Side-chain changes at an antibody interface with an HxlR-type protein

The target was an HTH hxlR-type domain-containing protein from Bacillales: MNSPYSQKIVQPDISLTICGYSKVLEIVSNKWTGLVIYAMEDGIIRYGDMRRRIEGISKKMLTQTLRQLERDGLVNRKITPAVPPIVEYSLSGLGESLLVPMKALNQWTKENYSQVELARENYDRINSGE

The starting binder was an antibody Fv: VH: EVQLVESGGGLVQPGGSLRLSCAASGFTFSKYEMNWVRQAPGKGLEWVSWISQGGDRSYYADSVKGRFTISRDNAKNSLSLQMNSLRDEDTAVYYCAREREYDYGETISVWGQGTTVTVSS VL: DIQMTQSPSSVSASVGDRVTITCRASQGIYDQLAWYQQKPGKAPKFLIYAASRLQSGVPSRFSGSGSGTDFTLTISSLQPEDFATYYCLQDYDDSYTFGGGTKVEIK

Predicted starting complex, target first:
């Protein structure tokens, strides 16, 4: 006998691994990854220039970030034969396309984060046991 | 031709101070990070300190942190190491060293001839 | 700090011998390792960067290999001018670390 009101058994249908969305979130949520991508938004740049532009970044962190971005196809590395070799970095087409959603999120933050802060402060005041 | 020439070494008593200098020529000094590396008699190389192109960031080996100060004067093409509270174990040849870029970083590429610091009573 | 363990501490060899020197990092450093040669009373000489890339003017008998934590410097046929002390350097971290050195001396 079929009941029109049978409740479906709910199975987990939200996964962090579906379609790579959670993997991309890991990329863009890293503080240094975003800053390194922004350092290349105006075009080709060298390692030393990136290190100078990004306040507080260590060699270890810049290197890890650049290697990961290259591994994910977001950054191109160009080596020009010379003595010493000239090594330059730029965003790939895929990397440039990622700037669009990143800039949209940044703009939302710029417009709305003060409201987030106010809501947090109000919550904390009410729920701090005062 | 790239040259790094250290000076200011000498004999100093424990607890004393000394200032090393390195004169750079043959390249655009302000475009390169710089290092001091030392070598105690009969011992291996020990990295001492690093300074950024503009002089706004520096790192130190734990063995010298708080006692040594690296600085640079890009107008004079000069690197310096102020060494305070000197100890017997600071006795070494001190090398000025220039970095260069490669793929994912920088490495030490050019060395000066060294200047000798002896800490002894 | 990233510790660099270099071995052997010394090796006795004859001209024409193949010499292999190893360097081991306490953590992964990709290929960010350099090699230097130092003769008594002289400043170190830059040999290899990025684990395997020969600096201009370095003889082709020198080669480097490795990535991650384990690295080697090889001299394929030792020459009289190669008797020296060799150092590895990790240039991955802000705090650079040299290996302890390997003295290559006449047998």
């Amino acid at each position: 006998m079929n009941s029109p009101y049978s409740q479906k058994i709910v199975q987990p249908d939200i996964s962090l691994t579906i379609c790579g969305y959670s993997k991309v979130l890991e990329i863009v949520s890293n503080k240094w990854t975003g800053l390194v991508i922004y350092a290349m938004e105006d075009g080709i740049i060298r390692y030393g220039d990136m290190r100078r532009r990004i306040e507080g970044i260590s060699k270890k962190m810049l290197t890890q970030t650049l290697r990961q971005l290259e591994r994910d196809g977001l950054v191109n590395r160009k080596i020009t034969p010379a003595v010493p070799p000239i090594v330059e970095y730029s965003l790939s087409g895929l990397g440039e396309s990622l700037l669009v959603p990143m800039k949209a999120l940044n703009q939302w933050t710029k417009e709305n984060y003060s409201q987030v802060e106010l809501a947090r402060e109000n919550y904390d005041r009410i729920n701090s046991g005062e | 031709e790239v040259q790094l020439v250290e000076s200011g070494g000498g004999l100093v008593q424990p607890g004393g101070s000394l200032r090393l200098s390195c004169a750079a020529s043959g390249f655009t000094f302000s475009k390169y990070e710089m290092n001091w590396v030392r070598q105690a008699p009969g011992k291996g190389l020990e990295w001492v300190s690093w300074i950024s192109q503009g002089g706004d960031r520096s790192y130190y080996a734990d063995s010298v942190k708080g006692r040594f100060t690296i600085s640079r004067d890009n107008a004079k093409n000069s690197l310096s190491l102020q060494m305070n509270s000197l100890r017997d174990e600071d006795t070494a040849v001190y090398y000025c060293a220039r970095e260069r870029e490669y793929d994912y970083g920088e490495t030490i590429s050019v060395w000066g001839q060294g200047t000798t610091v002896t800490v002894s009573s | 700090d990233i510790q660099m363990t270099q071995s052997p501490s010394s090796v006795s060899a004859s001209v024409g011998d193949r010499v292999t020197i190893t360097c081991r990092a306490s953590q992964g450093i990709y290929d960010q390792l350099a090699w230097y040669q130092q003769k008594p009373g002289k400043a170190p000489k830059f040999l290899i960067y990025a684990a395997s890339r020969l600096q201009s003017g370095v003889p082709s008998r020198f080669s480097g290999s490795g990535s991650g934590t384990d690295f080697t410097l090889t001299i394929s046929s030792l020459q009289p001018e190669d008797f020296a002390t060799y150092y590895c350097l990790q240039d991955y971290d802000d705090s650079y670390t040299f290996g302890g050195g390997t003295k290559v001396e006449i047998k």

The site was largely helical and strongly basic, presenting target Arg46, Arg51, Arg52, Lys59, Lys60, Arg67 and Arg77 alongside uncharged residues such as Tyr47, Thr63, Leu66, Pro84 and Tyr89. All structures and binding changes were computed from predicted interfaces, and none was measured. Numbering is sequential along each chain, and binder residues are labelled heavy-chain or light-chain.

The first variant combined heavy-chain p.Glu101Asp and p.Asp103Phe with light-chain p.Asp94Tyr. The original acids, in CDR-H3 and CDR-L3, had formed salt bridges with target Arg46, Arg77 and Arg51, respectively. Against the running best, then the starting design, the changes were predicted to leave a far poorer binder. No reliable pose emerged, but removing two acids and shortening another plausibly spoiled the match to the basic site.

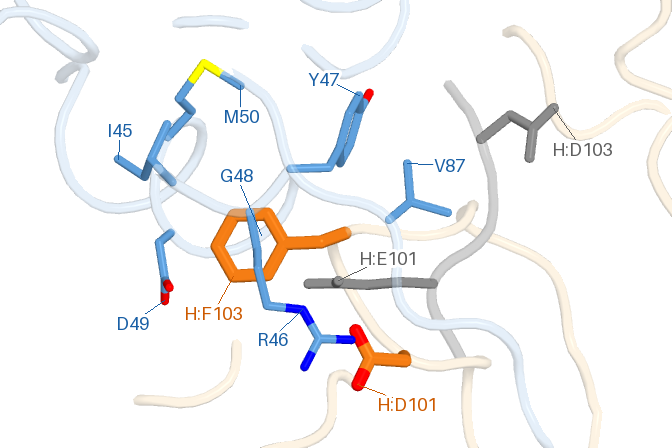
Heavy-chain p.Asp103Phe and p.Glu101Asp are laid onto the earlier pose near target Arg46, Gly48 and Val87, with old side chains gray, new ones orange and target residues blue. These views use one predicted model apiece and draw its polar contacts as dashes; the description keeps to bonds found in a majority of the models.

Heavy-chain p.Tyr102Leu and p.Asp103Arg were tried with light-chain p.Asp93Ser. Of the replaced residues, only heavy-chain Asp103 had made firm contacts, with target Arg77 and Tyr89. The variant's predicted affinity came out behind the running best. Its placement was uncertain, although an arginine facing target Arg77 would be expected to turn attraction into repulsion.

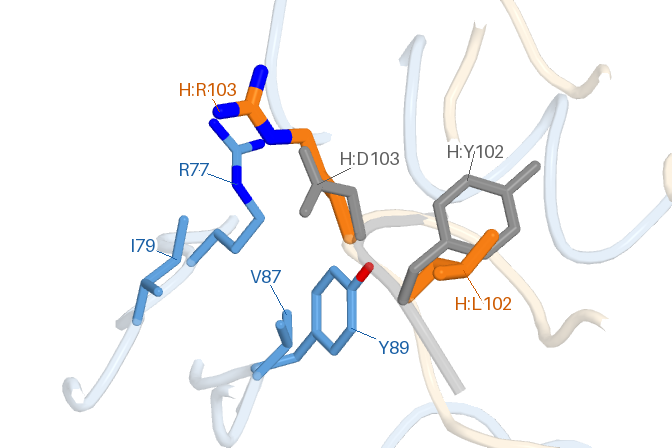
Heavy-chain p.Asp103Arg and p.Tyr102Leu are shown with target Arg77, Val87 and Tyr89.

Heavy-chain p.Asp103Glu and p.Glu106Asn altered the salt-bridge partners of target Arg77 and Arg51, while light-chain p.Gln32Asp replaced a residue that grazed target Thr63 and Arg67. Together they made modelled binding much weaker. The complex could not be placed reliably. Since net charge was preserved, the position and reach of the acids probably mattered.

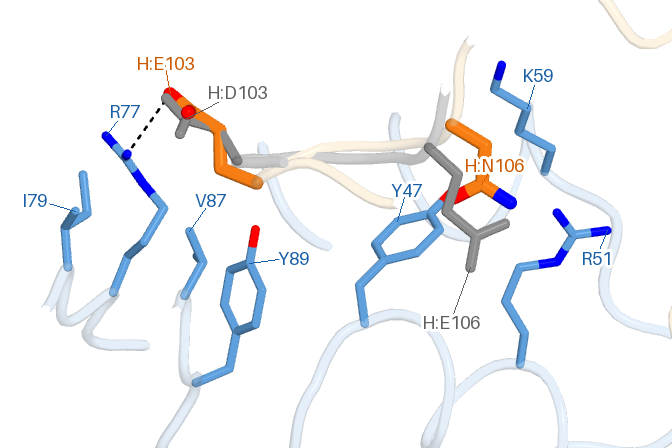
Heavy-chain p.Asp103Glu and p.Glu106Asn are shown with target Arg51, Lys59 and Arg77.

In CDR-H2, heavy-chain p.Gln53Met and p.Arg57Gln replaced residues hydrogen-bonded, respectively, to target Arg52 and to the backbone of target Arg51 and Ile57. The pair was predicted to leave the binder essentially unchanged. Methionine lay against target Arg52, and the new glutamine only brushed target Gly56. The lost bonds may have contributed little, or been offset by removing a positive charge near target Arg51.

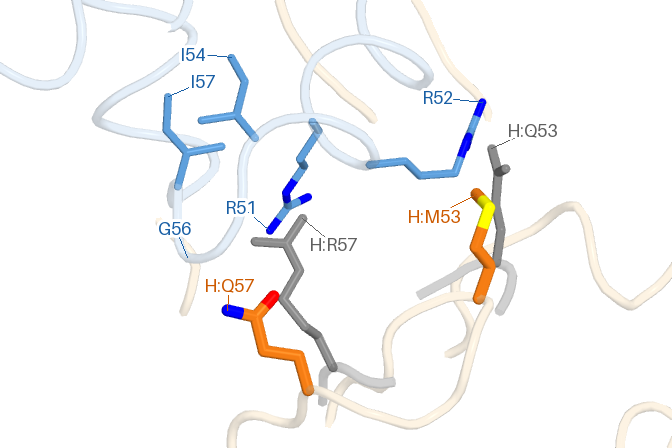
Heavy-chain p.Arg57Gln and p.Gln53Met are shown with target Arg51, Arg52, Gly56 and Ile57.

Heavy-chain p.Tyr104Ile was paired with light-chain p.Tyr30Phe. The heavy-chain tyrosine had nestled among target Thr63, Leu66, Arg67, Arg77 and Tyr89, hydrogen-bonding to Glu70 and Arg77, while the light-chain tyrosine had rested on target Arg67. Computed affinity came out about even with the running best. Isoleucine made only glancing contacts, but phenylalanine lay against target Thr63 and Arg67, and heavy-chain Glu101 gained a salt bridge to target Arg52, perhaps compensating.

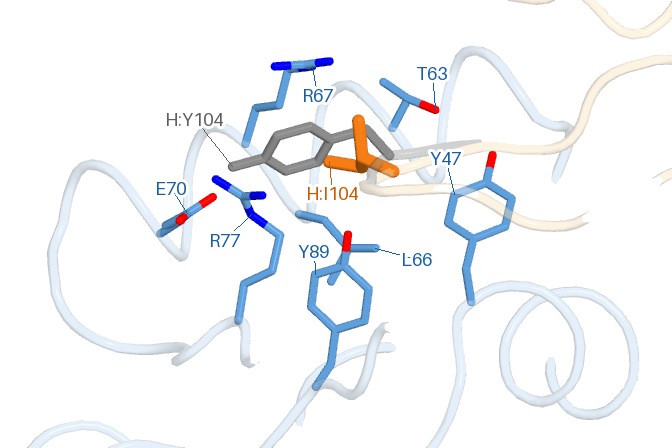
Heavy-chain p.Tyr104Ile is shown with target Thr63, Leu66, Arg67 and Tyr89.

Heavy-chain p.Tyr104Arg removed the same nestled ring, this time alongside light-chain p.Asp93Asn, where the aspartate had skimmed target Lys59 and Lys60. These changes made predicted binding weaker. No dependable structure was obtained, but a positive charge between target Arg67 and Arg77 was probably less tolerable than the neutral isoleucine.

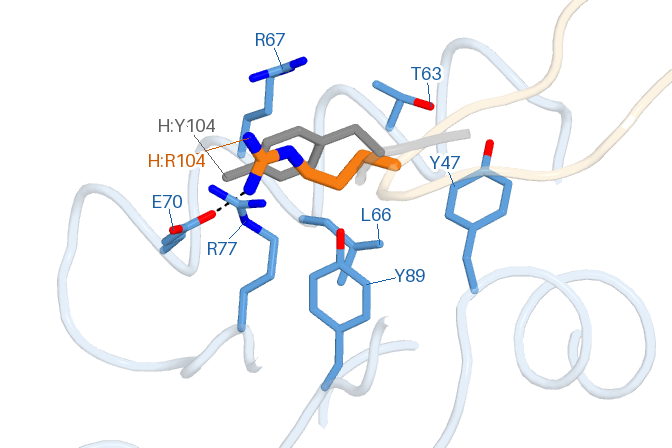
Heavy-chain p.Tyr104Arg is shown with target Arg67, Glu70 and Arg77.

In CDR-L3, light-chain p.Tyr92Asp and p.Asp94Asn were combined. The tyrosine had contacted target Lys60, Thr63 and Gln64, and the aspartate had engaged target Arg51, Ser58 and the Lys59 backbone. Against the running best, the result was predicted to be a poorer binder. The new contacts could not be established, but a relocated acid apparently did not repay the loss of both ring and salt bridge.

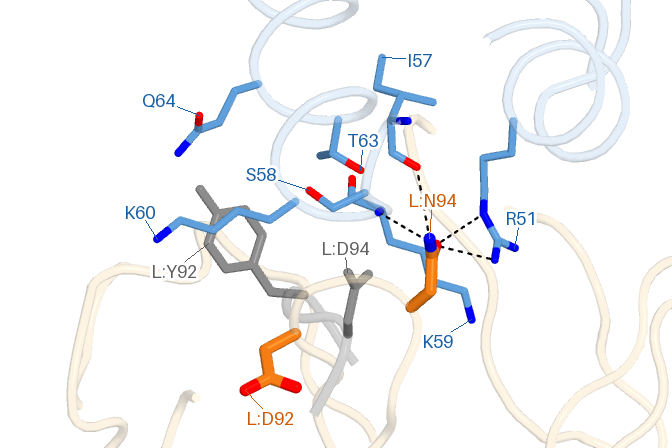
Light-chain p.Asp94Asn and p.Tyr92Asp are shown with target Arg51, Lys59, Lys60 and Gln64.

Heavy-chain p.Arg57Gln, p.Glu101Val and p.Asp103Met replaced the arginine bonded to the target backbone and the acids paired with target Arg46 and Arg77. Modelled affinity fell far behind the running best, with no trustworthy pose. Because heavy-chain p.Arg57Gln had been tolerated earlier, loss of the acids was the likelier cause.

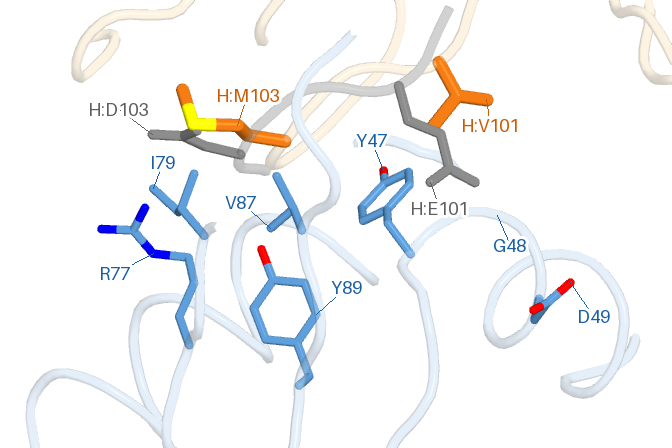
Heavy-chain p.Asp103Met and p.Glu101Val are shown with target Tyr47, Gly48, Arg77 and Tyr89.

Heavy-chain p.Gly105Met accompanied light-chain p.Asp94Leu and p.Tyr96Arg. The glycine had grazed target Tyr47, the aspartate had paired with target Arg51, and the tyrosine had hydrogen-bonded to target Lys59. The changes made computed binding much weaker. The geometry remained unresolved, leaving crowding of CDR-H3, a lost salt bridge and repulsion from target Lys59 all plausible.

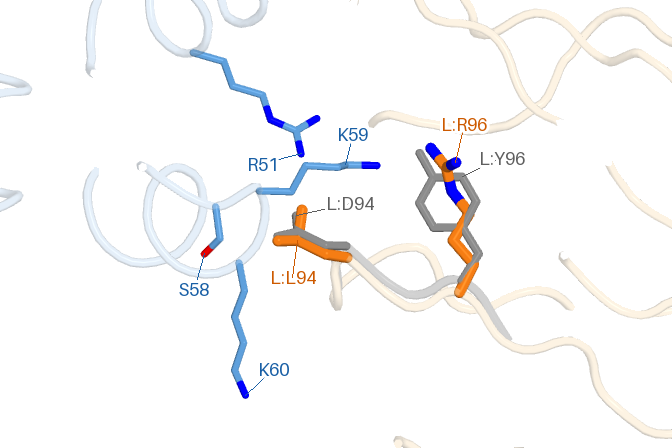
Light-chain p.Asp94Leu and p.Tyr96Arg are laid onto the earlier pose near target Arg51, Ser58 and Lys59.

Heavy-chain p.Trp50Tyr, p.Gln53Glu and p.Tyr104Ile replaced the tryptophan against target Arg51, the glutamine bonded to target Arg52 and the ring beside target Leu66. They were predicted to leave a better binder, which became the running best. The new tyrosine hydrogen-bonded to target Arg51, glutamate formed a salt bridge with target Arg52, and isoleucine touched target Val87. Heavy-chain Glu33 also paired with target Arg51. Better engagement of these arginines may have explained the gain, although no change was isolated.

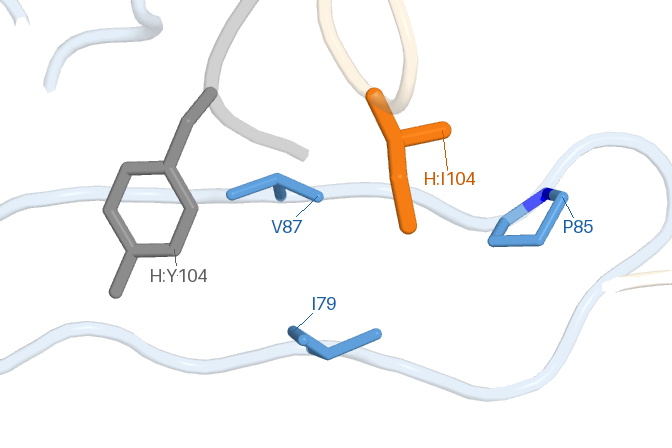
Heavy-chain p.Tyr104Ile is shown near target Ile79, Pro85 and Val87, with the old binder laid onto the new pose.

On this background, heavy-chain p.Glu53Asp and light-chain p.Asp31Gln altered the salt-bridge partners of target Arg52 and Arg67, while light-chain p.Arg53Tyr replaced a residue skirting target Ile79 and Pro85. Predicted affinity came out about even, and the changes were not kept. The shorter acid scarcely reached target Arg52, glutamine hydrogen-bonded to target Arg67, and tyrosine rested on target Pro85. Added packing may have balanced diminished charge pairing.

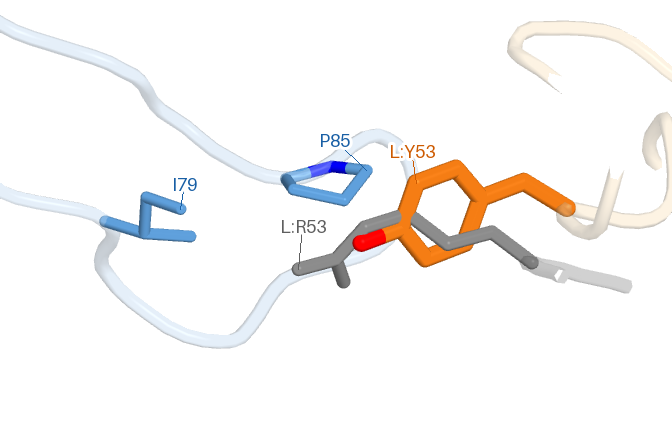
Light-chain p.Arg53Tyr is shown with target Ile79 and Pro85.

Heavy-chain p.Ile104Phe and p.Glu106Tyr replaced the isoleucine on target Val87 and a glutamate that touched target Tyr47 and bridged to Arg51 and Lys59. The pair made modelled binding stronger and was carried forward. Phenylalanine settled among target Thr63, Leu66, Arg67, Arg77 and Tyr89, while tyrosine lay against target Tyr47 and Lys59. Heavy-chain Asp103 also regained its backbone hydrogen bond to target Tyr89. Aromatic packing seemed to outweigh the lost salt bridges.

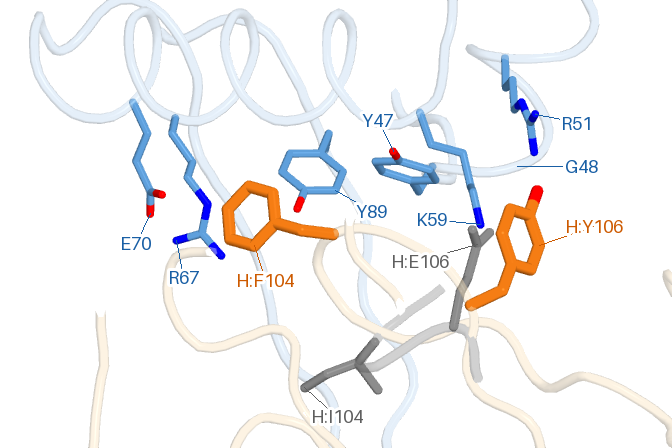
Heavy-chain p.Ile104Phe and p.Glu106Tyr are shown near target Tyr47, Lys59, Arg67 and Tyr89, with the old binder laid onto the new pose.

Heavy-chain p.Tyr106Phe removed the hydroxyl from the ring on target Tyr47 and Lys59, and light-chain p.Gln32Asn shortened a residue at the margin of target Thr63 and Arg67. The variant was predicted to be a better binder and became the running best. The ring now met target Tyr47 and Gly48, asparagine remained marginal, and light-chain Tyr92 gained a main-chain hydrogen bond with target Lys60. Either change could have helped the loops settle.

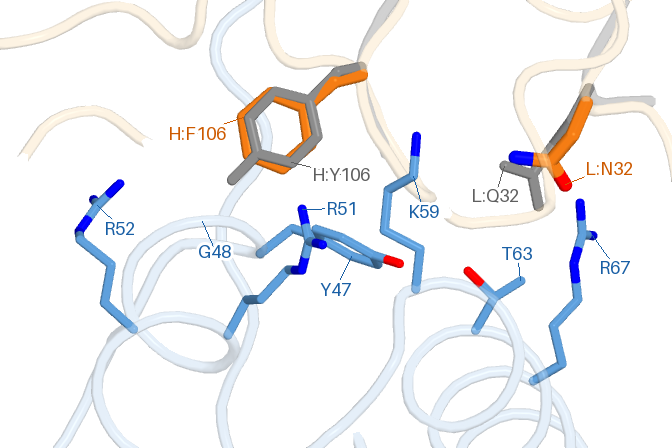
Heavy-chain p.Tyr106Phe and light-chain p.Gln32Asn are shown with target Tyr47, Gly48, Thr63 and Arg67.

Heavy-chain p.Glu53Arg reversed the charge paired with target Arg52, and heavy-chain p.Phe104Tyr added a hydroxyl to the ring beside target Leu66 and Arg77. Computed affinity came out roughly level with the running best, which was retained. Arginine lay against target Arg52 despite their like charges, while tyrosine recovered hydrogen bonds to target Glu70 and Arg77. These effects may have cancelled, or each may have been small.

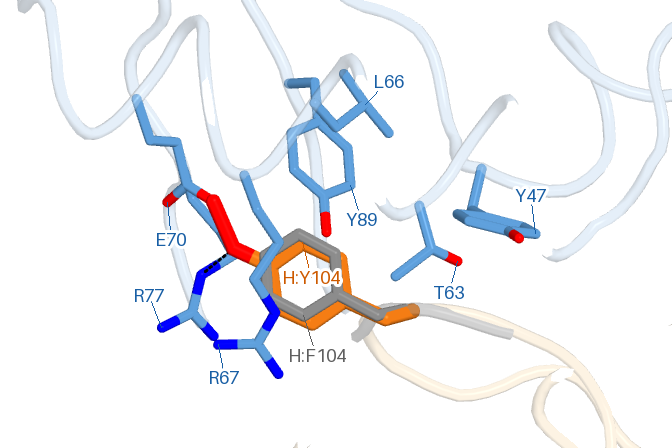
Heavy-chain p.Phe104Tyr is shown with target Leu66, Glu70, Arg77 and Tyr89.

Heavy-chain p.Tyr50Trp, p.Glu53Leu and p.Arg100Leu replaced residues that had, respectively, hydrogen-bonded to target Arg51, paired with target Arg52 and rested on target Pro84. They made predicted binding stronger and were carried forward. Each new side chain packed against its predecessor's partner, and heavy-chain Glu33 switched its salt bridge from target Arg51 to Arg52. Nonpolar contact probably suited the proline and the arginine stems, while a neighbouring acid supplied the countercharge.

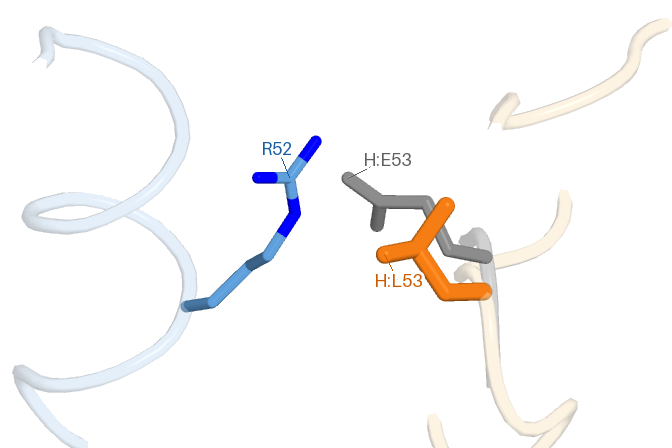
Heavy-chain p.Glu53Leu is shown with target Arg52.

Light-chain p.Tyr30Arg and p.Ser56Tyr replaced a ring against target Thr63 and Arg67 and a serine that brushed target Val83. Against the running best, they were predicted to leave a far poorer binder. Arginine contacted target Thr63, Gln64 and Arg67, bringing like charges together, whereas the new tyrosine found no stable partner. Heavy-chain Phe104 lost contact with target Leu66, and light-chain Gln27 lost its hydrogen bond to target Lys60. Repulsion from target Arg67 was the likeliest cause.

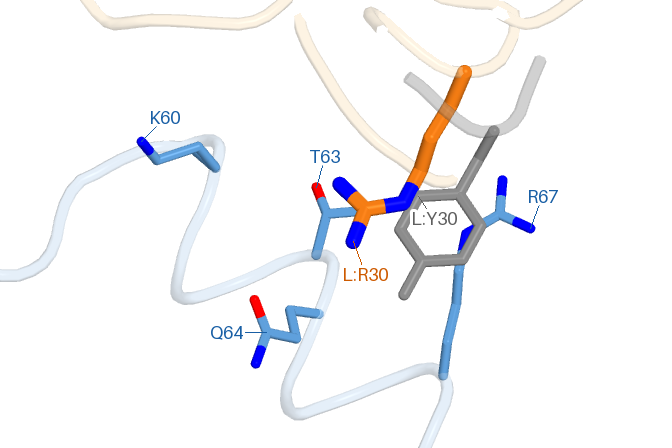
Light-chain p.Tyr30Arg is shown with target Lys60, Thr63, Gln64 and Arg67.

The best design overall carried heavy-chain p.Gln53Leu, p.Arg100Leu, p.Tyr104Phe and p.Glu106Phe with light-chain p.Gln32Asn, and was predicted to bind far better than the start: VH: EVQLVESGGGLVQPGGSLRLSCAASGFTFSKYEMNWVRQAPGKGLEWVSWISLGGDRSYYADSVKGRFTISRDNAKNSLSLQMNSLRDEDTAVYYCARELEYDFGFTISVWGQGTTVTVSS VL: DIQMTQSPSSVSASVGDRVTITCRASQGIYDNLAWYQQKPGKAPKFLIYAASRLQSGVPSRFSGSGSGTDFTLTISSLQPEDFATYYCLQDYDDSYTFGGGTKVEIK

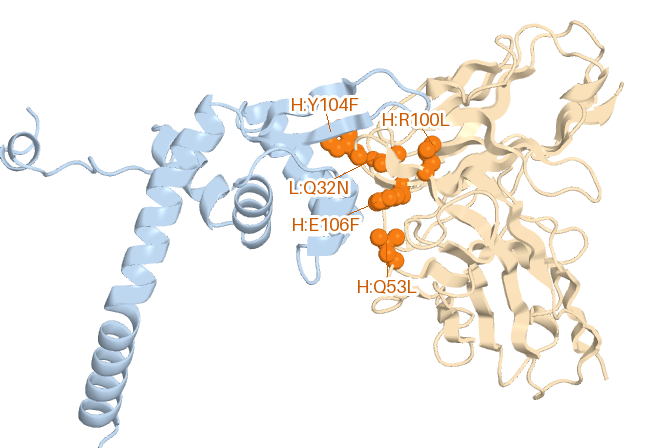
The whole final complex is shown with the target pale blue, the binder pale orange and side chains differing from the start as orange spheres.

The predictions favored well-placed acids, with heavy-chain Glu33, Glu101 and Asp103 facing target Arg52, Arg46 and Arg77, and light-chain Asp31 and Asp94 facing target Arg67 and Arg51. Around these they favored aromatic and nonpolar packing: heavy-chain Phe104 beside target Leu66 and Tyr89, heavy-chain Phe106 on target Tyr47, and heavy-chain Trp50, Leu53 and Leu100 against target Arg51, Arg52 and Pro84. Light-chain Tyr30, Tyr92 and Tyr96 lined the target helix from Lys59 to Arg67.

Because changes always came in groups, preferences at single positions remained inferences. Heavy-chain position 53 appeared permissive, and the acid at heavy-chain 106 could give way to a ring, but every variant that altered heavy-chain Glu101 or Asp103, or light-chain Asp94, had weaker predicted binding. The predictions therefore favored preserving those acids and avoiding arginine at heavy-chain 103 and 104 and light-chain 30 and 96, where it would confront the target's own positive charges.